Biochemist: The target is mycoredoxin: MSIASIDTYTPAAGSVTMFSTGWCGYCKRLKSQLDAQGIAYTEVNIEEVDGTAELVASVNGGNQTVPTLIFPDGSTATNPSAREVSERIG

The starting antibody Fv is: VH: EVQLVQSGAEVKKPGSSVKVSCKASGGSFSNYAFSWVRQAPGQGLEWMGVINPAYGRINYAQKFQGRVTITADESTSTAYMELSSLRSEDTAVYYCARNRTRLYSYDVLAYWGQGTLVTVSS VL: NFMLTQPHSVSESPGKTVTISCTRSSGSIAEFLVQWYQQRPGSAPTTVIYDDDKRPSGVPDRFSGSIDSSSNSASLTISGLKTEDEADYYCQSLDIDLKQWVFGGGTKLTVL

Backbone model:
Amino acid sequence: MSIASIDTYTPAAGSVTMFSTGWCGYCKRLKSQLDAQGIAYTEVNIEEVDGTAELVASVNGGNQTVPTLIFPDGSTATNPSAREVSERIG
Amino acid sequence: EVQLVQSGAEVKKPGSSVKVSCKASGGSFSNYAFSWVRQAPGQGLEWMGVINPAYGRINYAQKFQGRVTITADESTSTAYMELSSLRSEDTAVYYCARNRTRLYSYDVLAYWGQGTLVTVSS
Amino acid sequence: NFMLTQPHSVSESPGKTVTISCTRSSGSIAEFLVQWYQQRPGSAPTTVIYDDDKRPSGVPDRFSGSIDSSSNSASLTISGLKTEDEADYYCQSLDIDLKQWVFGGGTKLTVL
């Protein structure tokens, strides 16, 4: 069953959803930085979860760019810094 | 322990095909992707393609598109690579390799077969 | 598509440190996780570094990997060189546009 909408993946306050892949070097670095700051995230691998590659493309001009994050207010960020993430989850 | 055992060496004529087998043991077969990598004598490694049986996904390196066929038989835990229209420059050792992480198509090649020498001679 | 350029060969004395570079010609090296493989003569490759900087079980901690975004390169560093480290070393990174792995050309390490 496809769950390819922003609402489905919008996280609880204080956390983020991160779309990733198994090859993603930028994802590895961001996760390490978020771990160091104690910021919670739920990782969704777009190679494994139907519809999520298309969702990521829909907010990236057609590109399946990772990492792509969804914030509690439903907004997104593509390849943000850990500082940007911290500022936006409030 | 994960083991990948490949079929024996082959000598082929130009224009023919070869099919190399790779039998996996010591781990789950259907949840892991398998790549094929070749190495011509004295040369470096060259990735040929991957099969991910869990998702029925297959990707081939552009260089081999149209000549290579990668398949898997889950009932025998065996992956296969067939290369057609053989030429002398296809003489190489052919390796199968399994990913470290289940379900990923692109991941480190953690386990390698012993290699299969295919010699193409006129 | 891109190339991964490694030096053809490197050499160093036992006990010393060597660094093998792997430079990506286009796209960011940091975007895609890099692996390093060791191949001794007559043998299949084995993994010495995966996911940029992680060691498989059984690989000594004198092997390390790193990424340098400014030079767009990955590096394999081997400290405390031993004669058994003589081998060919290959880096690997992903071509996302072609969905294929690319290997570096390989580096022959000689321990003198």

Every structure and outcome we discuss is a computational prediction, not a measurement.

Numbering each chain sequentially, what does light-chain D52E do?

Structural biologist: It ranks worse, so the starting design remains the incumbent. Light-chain Asp52, in CDR-L2, only grazes target Lys28. Glutamate keeps the charge and adds a methylene, but the variant cannot be placed reliably, and the contacts don't explain the loss.

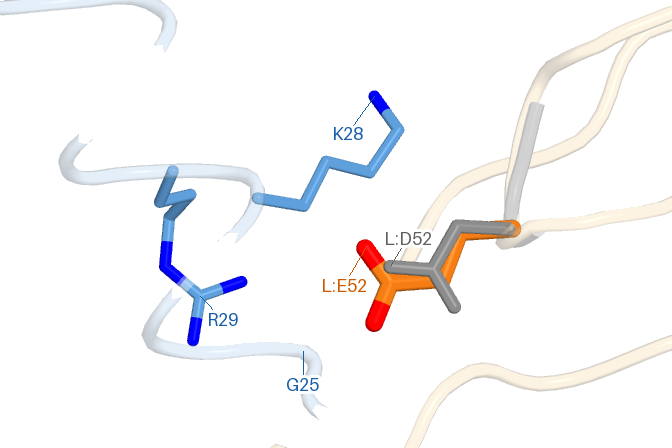
Light-chain D52E overlaid on the earlier pose near target Gly25, Lys28 and Arg29, with the old side chain gray, the new one orange and target residues blue. In every panel, a dashed line is a polar contact in that particular model; the text follows the consensus of the predictions, so the two can differ.

Biochemist: What about light-chain E31F+I96L?

Structural biologist: Predicted affinity decreases sharply. In the incumbent, light-chain Glu31 in CDR-L1 makes a backbone-to-backbone hydrogen bond with target Gly25 and rests against Tyr26, while light-chain Ile96 in CDR-L3 meets target Trp23. The variant has no dependable pose, and neither substitution can be blamed individually.

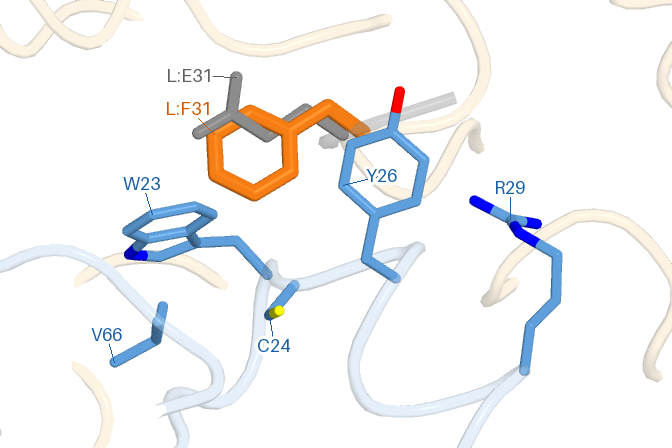
Light-chain E31F with target Trp23, Cys24, Tyr26, Arg29 and Val66.

Biochemist: How does light-chain A30W+K54Q fare?

Structural biologist: It ranks far worse. Light-chain Ala30 in CDR-L1 lies against target Tyr26, and its backbone hydrogen-bonds to that residue and Arg29. Light-chain Lys54 in CDR-L2 just brushes target Lys28. Tryptophan may be too bulky for such a close approach, but the substitutions come together and the new geometry is uncertain.

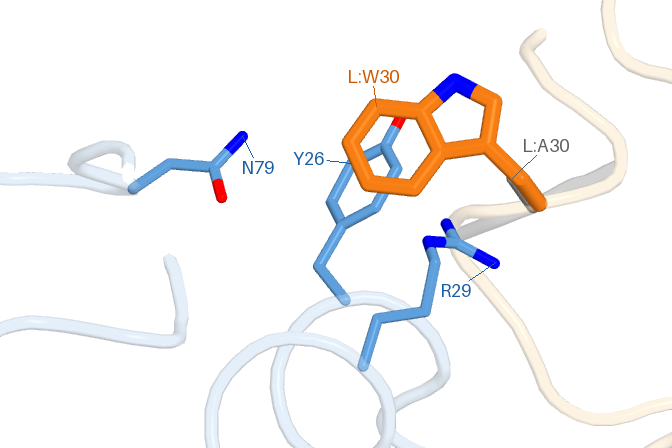
Light-chain A30W overlaid on the earlier pose, with target Tyr26, Arg29 and Asn79.

Biochemist: And light-chain E31N+F32M?

Structural biologist: That pair is predicted to bind much more weakly. It changes adjacent CDR-L1 residues that touch target rings: Glu31 meets target Tyr26, and Phe32 meets target Trp23. Flexible methionine may be a poor replacement for an aromatic partner, although no trustworthy structure emerges to support that.

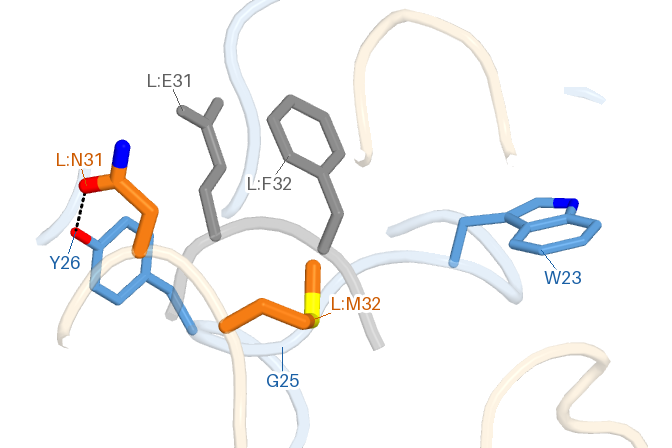
Light-chain E31N+F32M with target Trp23, Gly25 and Tyr26.

Biochemist: What happens with light-chain A30L?

Structural biologist: It ranks far worse, with no convincing placement. Since both leucine and tryptophan appear in poor variants, I infer that this position needs a small side chain to let the loop's backbone approach target Tyr26 and Arg29.

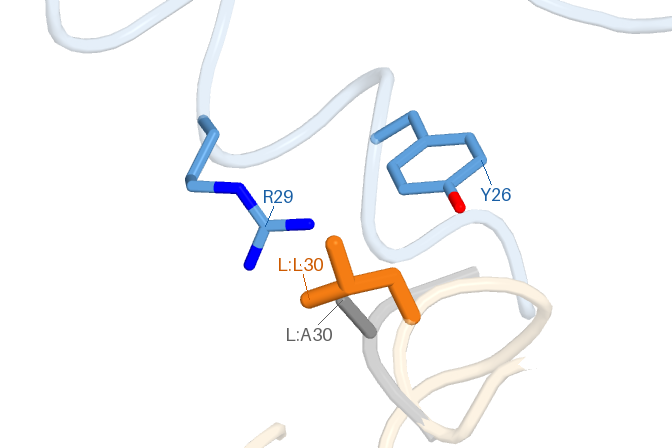
Light-chain A30L overlaid on the earlier pose, with target Tyr26 and Arg29.

Biochemist: The next step is light-chain D53Y. How does it compare?

Structural biologist: There is a large decrease in predicted affinity. Light-chain Asp53 in CDR-L2 forms a salt bridge with target Lys28, which neutral tyrosine cannot reproduce. The variant's pose is unresolved, so lost charge pairing and added bulk are both plausible causes.

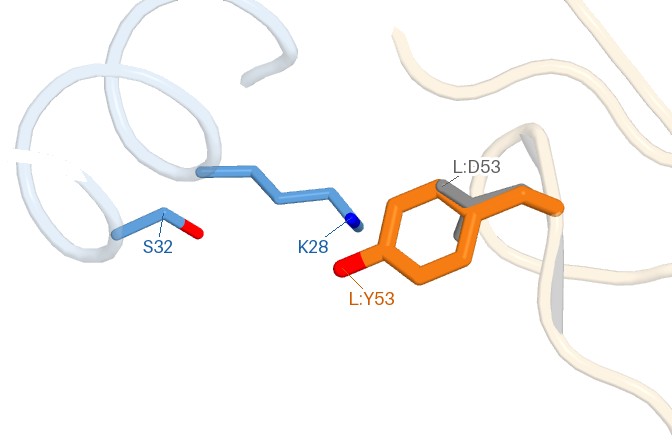
Light-chain D53Y overlaid on the earlier pose, with target Lys28 and Ser32.

Biochemist: What does light-chain S28I do?

Structural biologist: The ranking is essentially unchanged, and the incumbent stays. Light-chain Ser28 in CDR-L1 hydrogen-bonds to target Tyr26. Isoleucine only skims that residue, and light-chain Ala30 loses its packing against it too. Apparently those contacts are dispensable here.

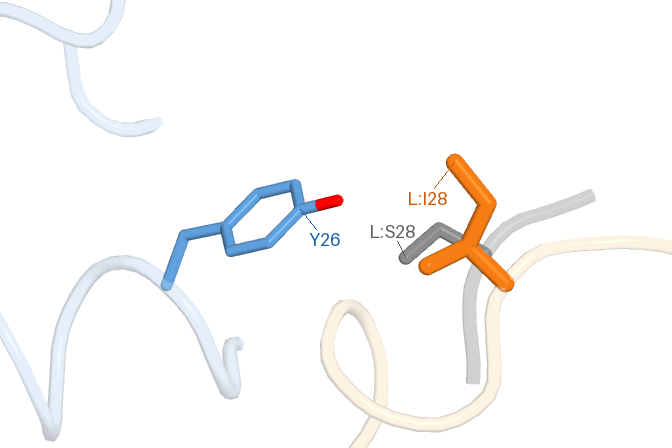
Light-chain S28I with target Tyr26.

Biochemist: And heavy-chain R57K + light-chain E31I?

Structural biologist: Together they rank far worse. Heavy-chain Arg57 in CDR-H2 hydrogen-bonds to the backbone of target Glu47, which the shorter lysine might miss. Branched isoleucine might also disturb the light-chain backbone beside target Gly25. Neither is tested alone, and the modelled complex is too uncertain to help.

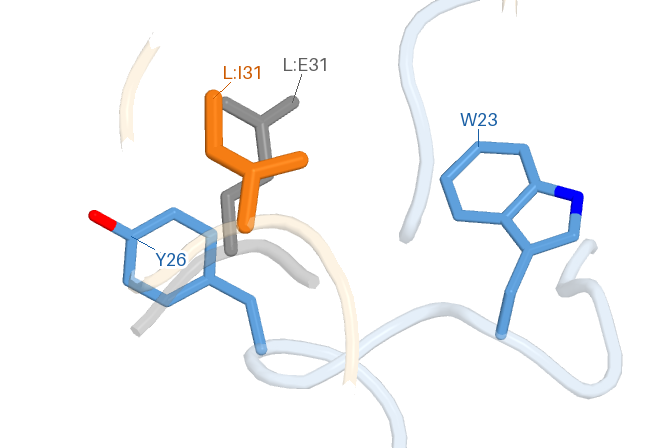
Light-chain E31I with target Trp23 and Tyr26.

Biochemist: How about light-chain S28D?

Structural biologist: Predicted affinity increases, and this becomes the incumbent. Aspartate keeps the hydrogen bond to target Tyr26 and adds packing against it. A carboxylate is a good acceptor for a tyrosine hydroxyl, which may explain why it gains where isoleucine merely ties.

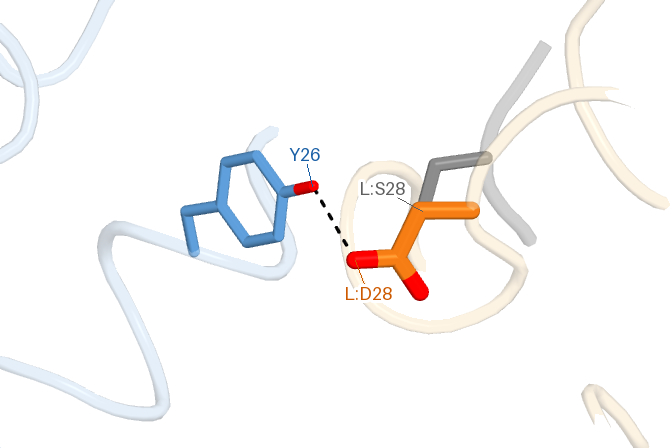
Light-chain S28D with target Tyr26.

Biochemist: On that background, what does light-chain E31R+I96L give?

Structural biologist: It is predicted to bind far more weakly and is dropped. It reverses a charge beside target Tyr26 and changes the branching of a side chain against target Trp23. Without a reliable pose, this step cannot tell us which matters.

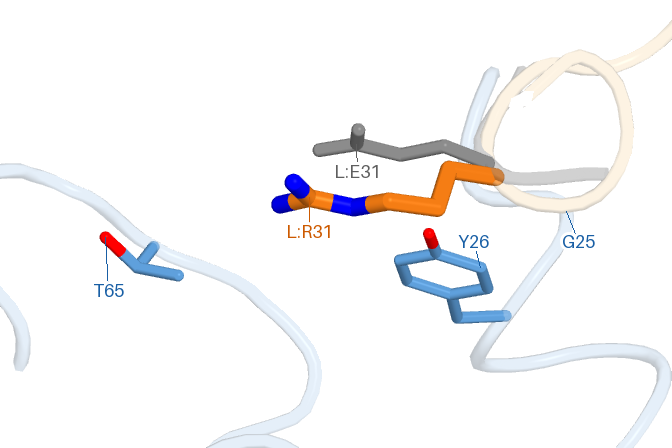
Light-chain E31R overlaid on the earlier pose, with target Gly25, Tyr26 and Thr65.

Biochemist: What about heavy-chain L103K+Y106F?

Structural biologist: It ranks better, and both CDR-H3 substitutions carry forward. Heavy-chain Lys103 lies against target Glu48, as leucine does, but brings a positive charge to an acidic patch. Heavy-chain Phe106 keeps tyrosine's faint contacts with target Gly22 and Trp23 and loses the one with Glu47. Charge complementarity is plausible, but no salt bridge appears, and neither substitution earns the credit alone.

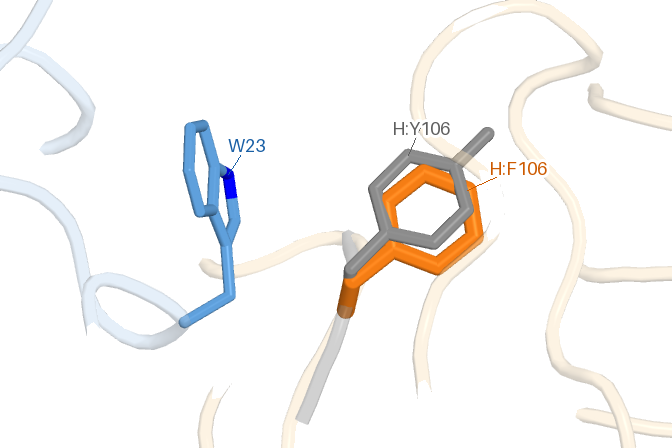
Heavy-chain Y106F with target Trp23.

Biochemist: How does light-chain I96T fare?

Structural biologist: Predicted affinity decreases greatly. Isoleucine sits against target Trp23, whereas threonine makes no persistent target contact, and the antibody adopts a different pose. This suggests that hydrophobic contact with the indole helps anchor the complex, and that a smaller, polar residue cannot supply it.

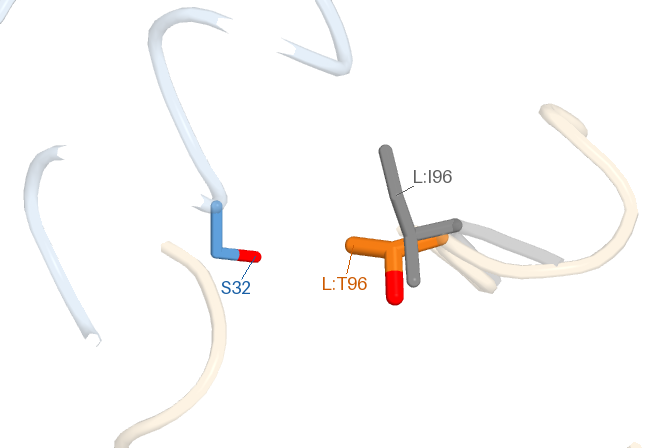
Light-chain I96T with target Ser32, the old binder overlaid on the new pose.

Biochemist: And heavy-chain Y104I?

Structural biologist: It is predicted to bind more weakly, so tyrosine stays. In the incumbent, this CDR-H3 residue spreads across target Gly22, Asn45, Glu47 and Glu48 and hydrogen-bonds to Asn45. Isoleucine reaches only the glutamates, so the lost coverage and hydrogen bond probably account for the decline.

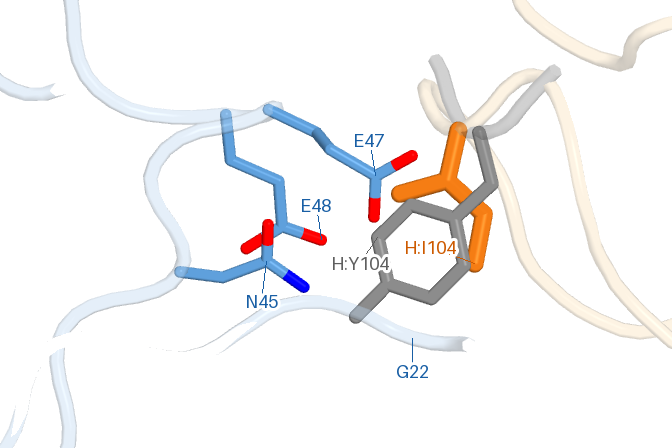
Heavy-chain Y104I with target Gly22, Asn45, Glu47 and Glu48.

Biochemist: What happens with light-chain E31R?

Structural biologist: It ranks better and becomes the incumbent. Arginine keeps glutamate's backbone hydrogen bond to target Gly25 and its packing against Tyr26, so the contacts don't explain the gain. The result casts suspicion on light-chain I96L in the earlier E31R+I96L step, although the heavy chain has changed since then.

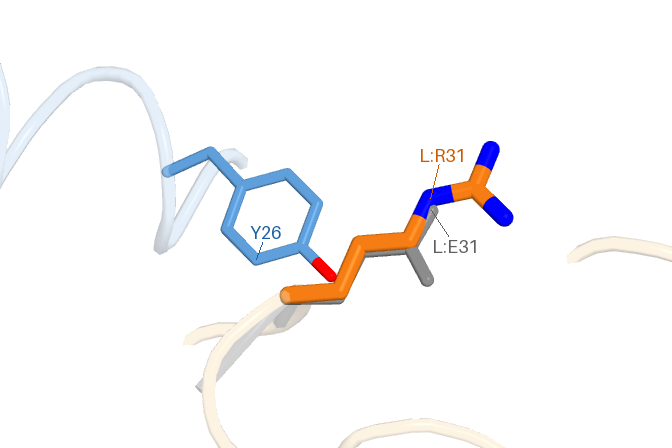
Light-chain E31R with target Tyr26.

Biochemist: What does light-chain R31Y+I96S do?

Structural biologist: Predicted affinity decreases steeply, and the incumbent stands. The pair alters side chains facing target Tyr26 and Trp23, and no credible pose results. Small, polar serine may share threonine's problem at light-chain position 96, but the new tyrosine could also contribute.

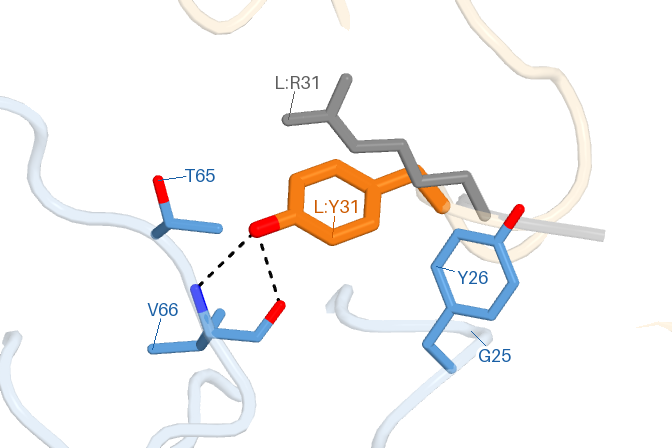
Light-chain R31Y with target Gly25, Tyr26, Thr65 and Val66.

Biochemist: Which design is best overall?

Structural biologist: The one carrying light-chain S28D+E31R and heavy-chain L103K+Y106F. It ranks far better than the start, and its interface is confidently predicted. Its sequence is: VH: EVQLVQSGAEVKKPGSSVKVSCKASGGSFSNYAFSWVRQAPGQGLEWMGVINPAYGRINYAQKFQGRVTITADESTSTAYMELSSLRSEDTAVYYCARNRTRKYSFDVLAYWGQGTLVTVSS VL: NFMLTQPHSVSESPGKTVTISCTRSSGDIARFLVQWYQQRPGSAPTTVIYDDDKRPSGVPDRFSGSIDSSSNSASLTISGLKTEDEADYYCQSLDIDLKQWVFGGGTKLTVL

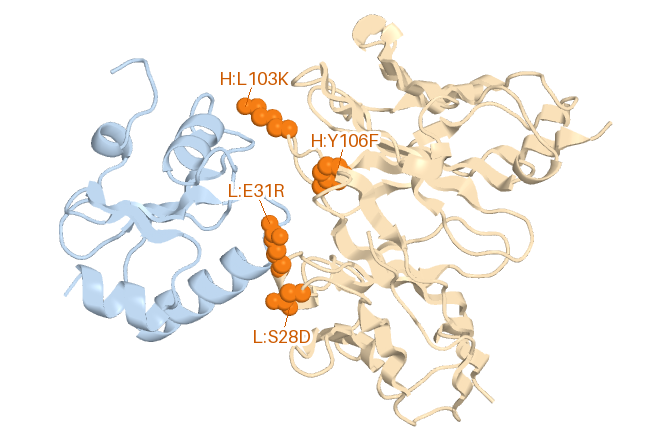
The whole final complex, with the target pale blue, the binder pale orange and side chains that differ from the start as orange spheres.

Biochemist: So what does this target want from a binder?

Structural biologist: The predictions favor a light chain fitted closely around the target's Trp23 to Lys28 stretch. Light-chain Phe32, Leu33, Leu94 and Ile96 give target Trp23 hydrophobic partners, while the backbones of light-chain Arg31 and Leu33 hydrogen-bond to those of target Gly25 and Trp23. Aspartate suits light-chain position 28, hydrogen-bonding to target Tyr26, and position 53, pairing with target Lys28.

On the heavy chain, they favor a broad, hydrogen-bonding aromatic at position 104, reaching target Asn45. Heavy-chain Lys103, beside target Glu48, and heavy-chain Phe106 are supported only as a pair.

In the light chain, they disfavor bulk at position 30, glutamate at 52, tyrosine in place of the salt bridge at 53, and small polar residues at 96, where even leucine is suspect. Arginine is favored at 31, but the other replacements there occur only in pairs, so their individual effects remain unknown.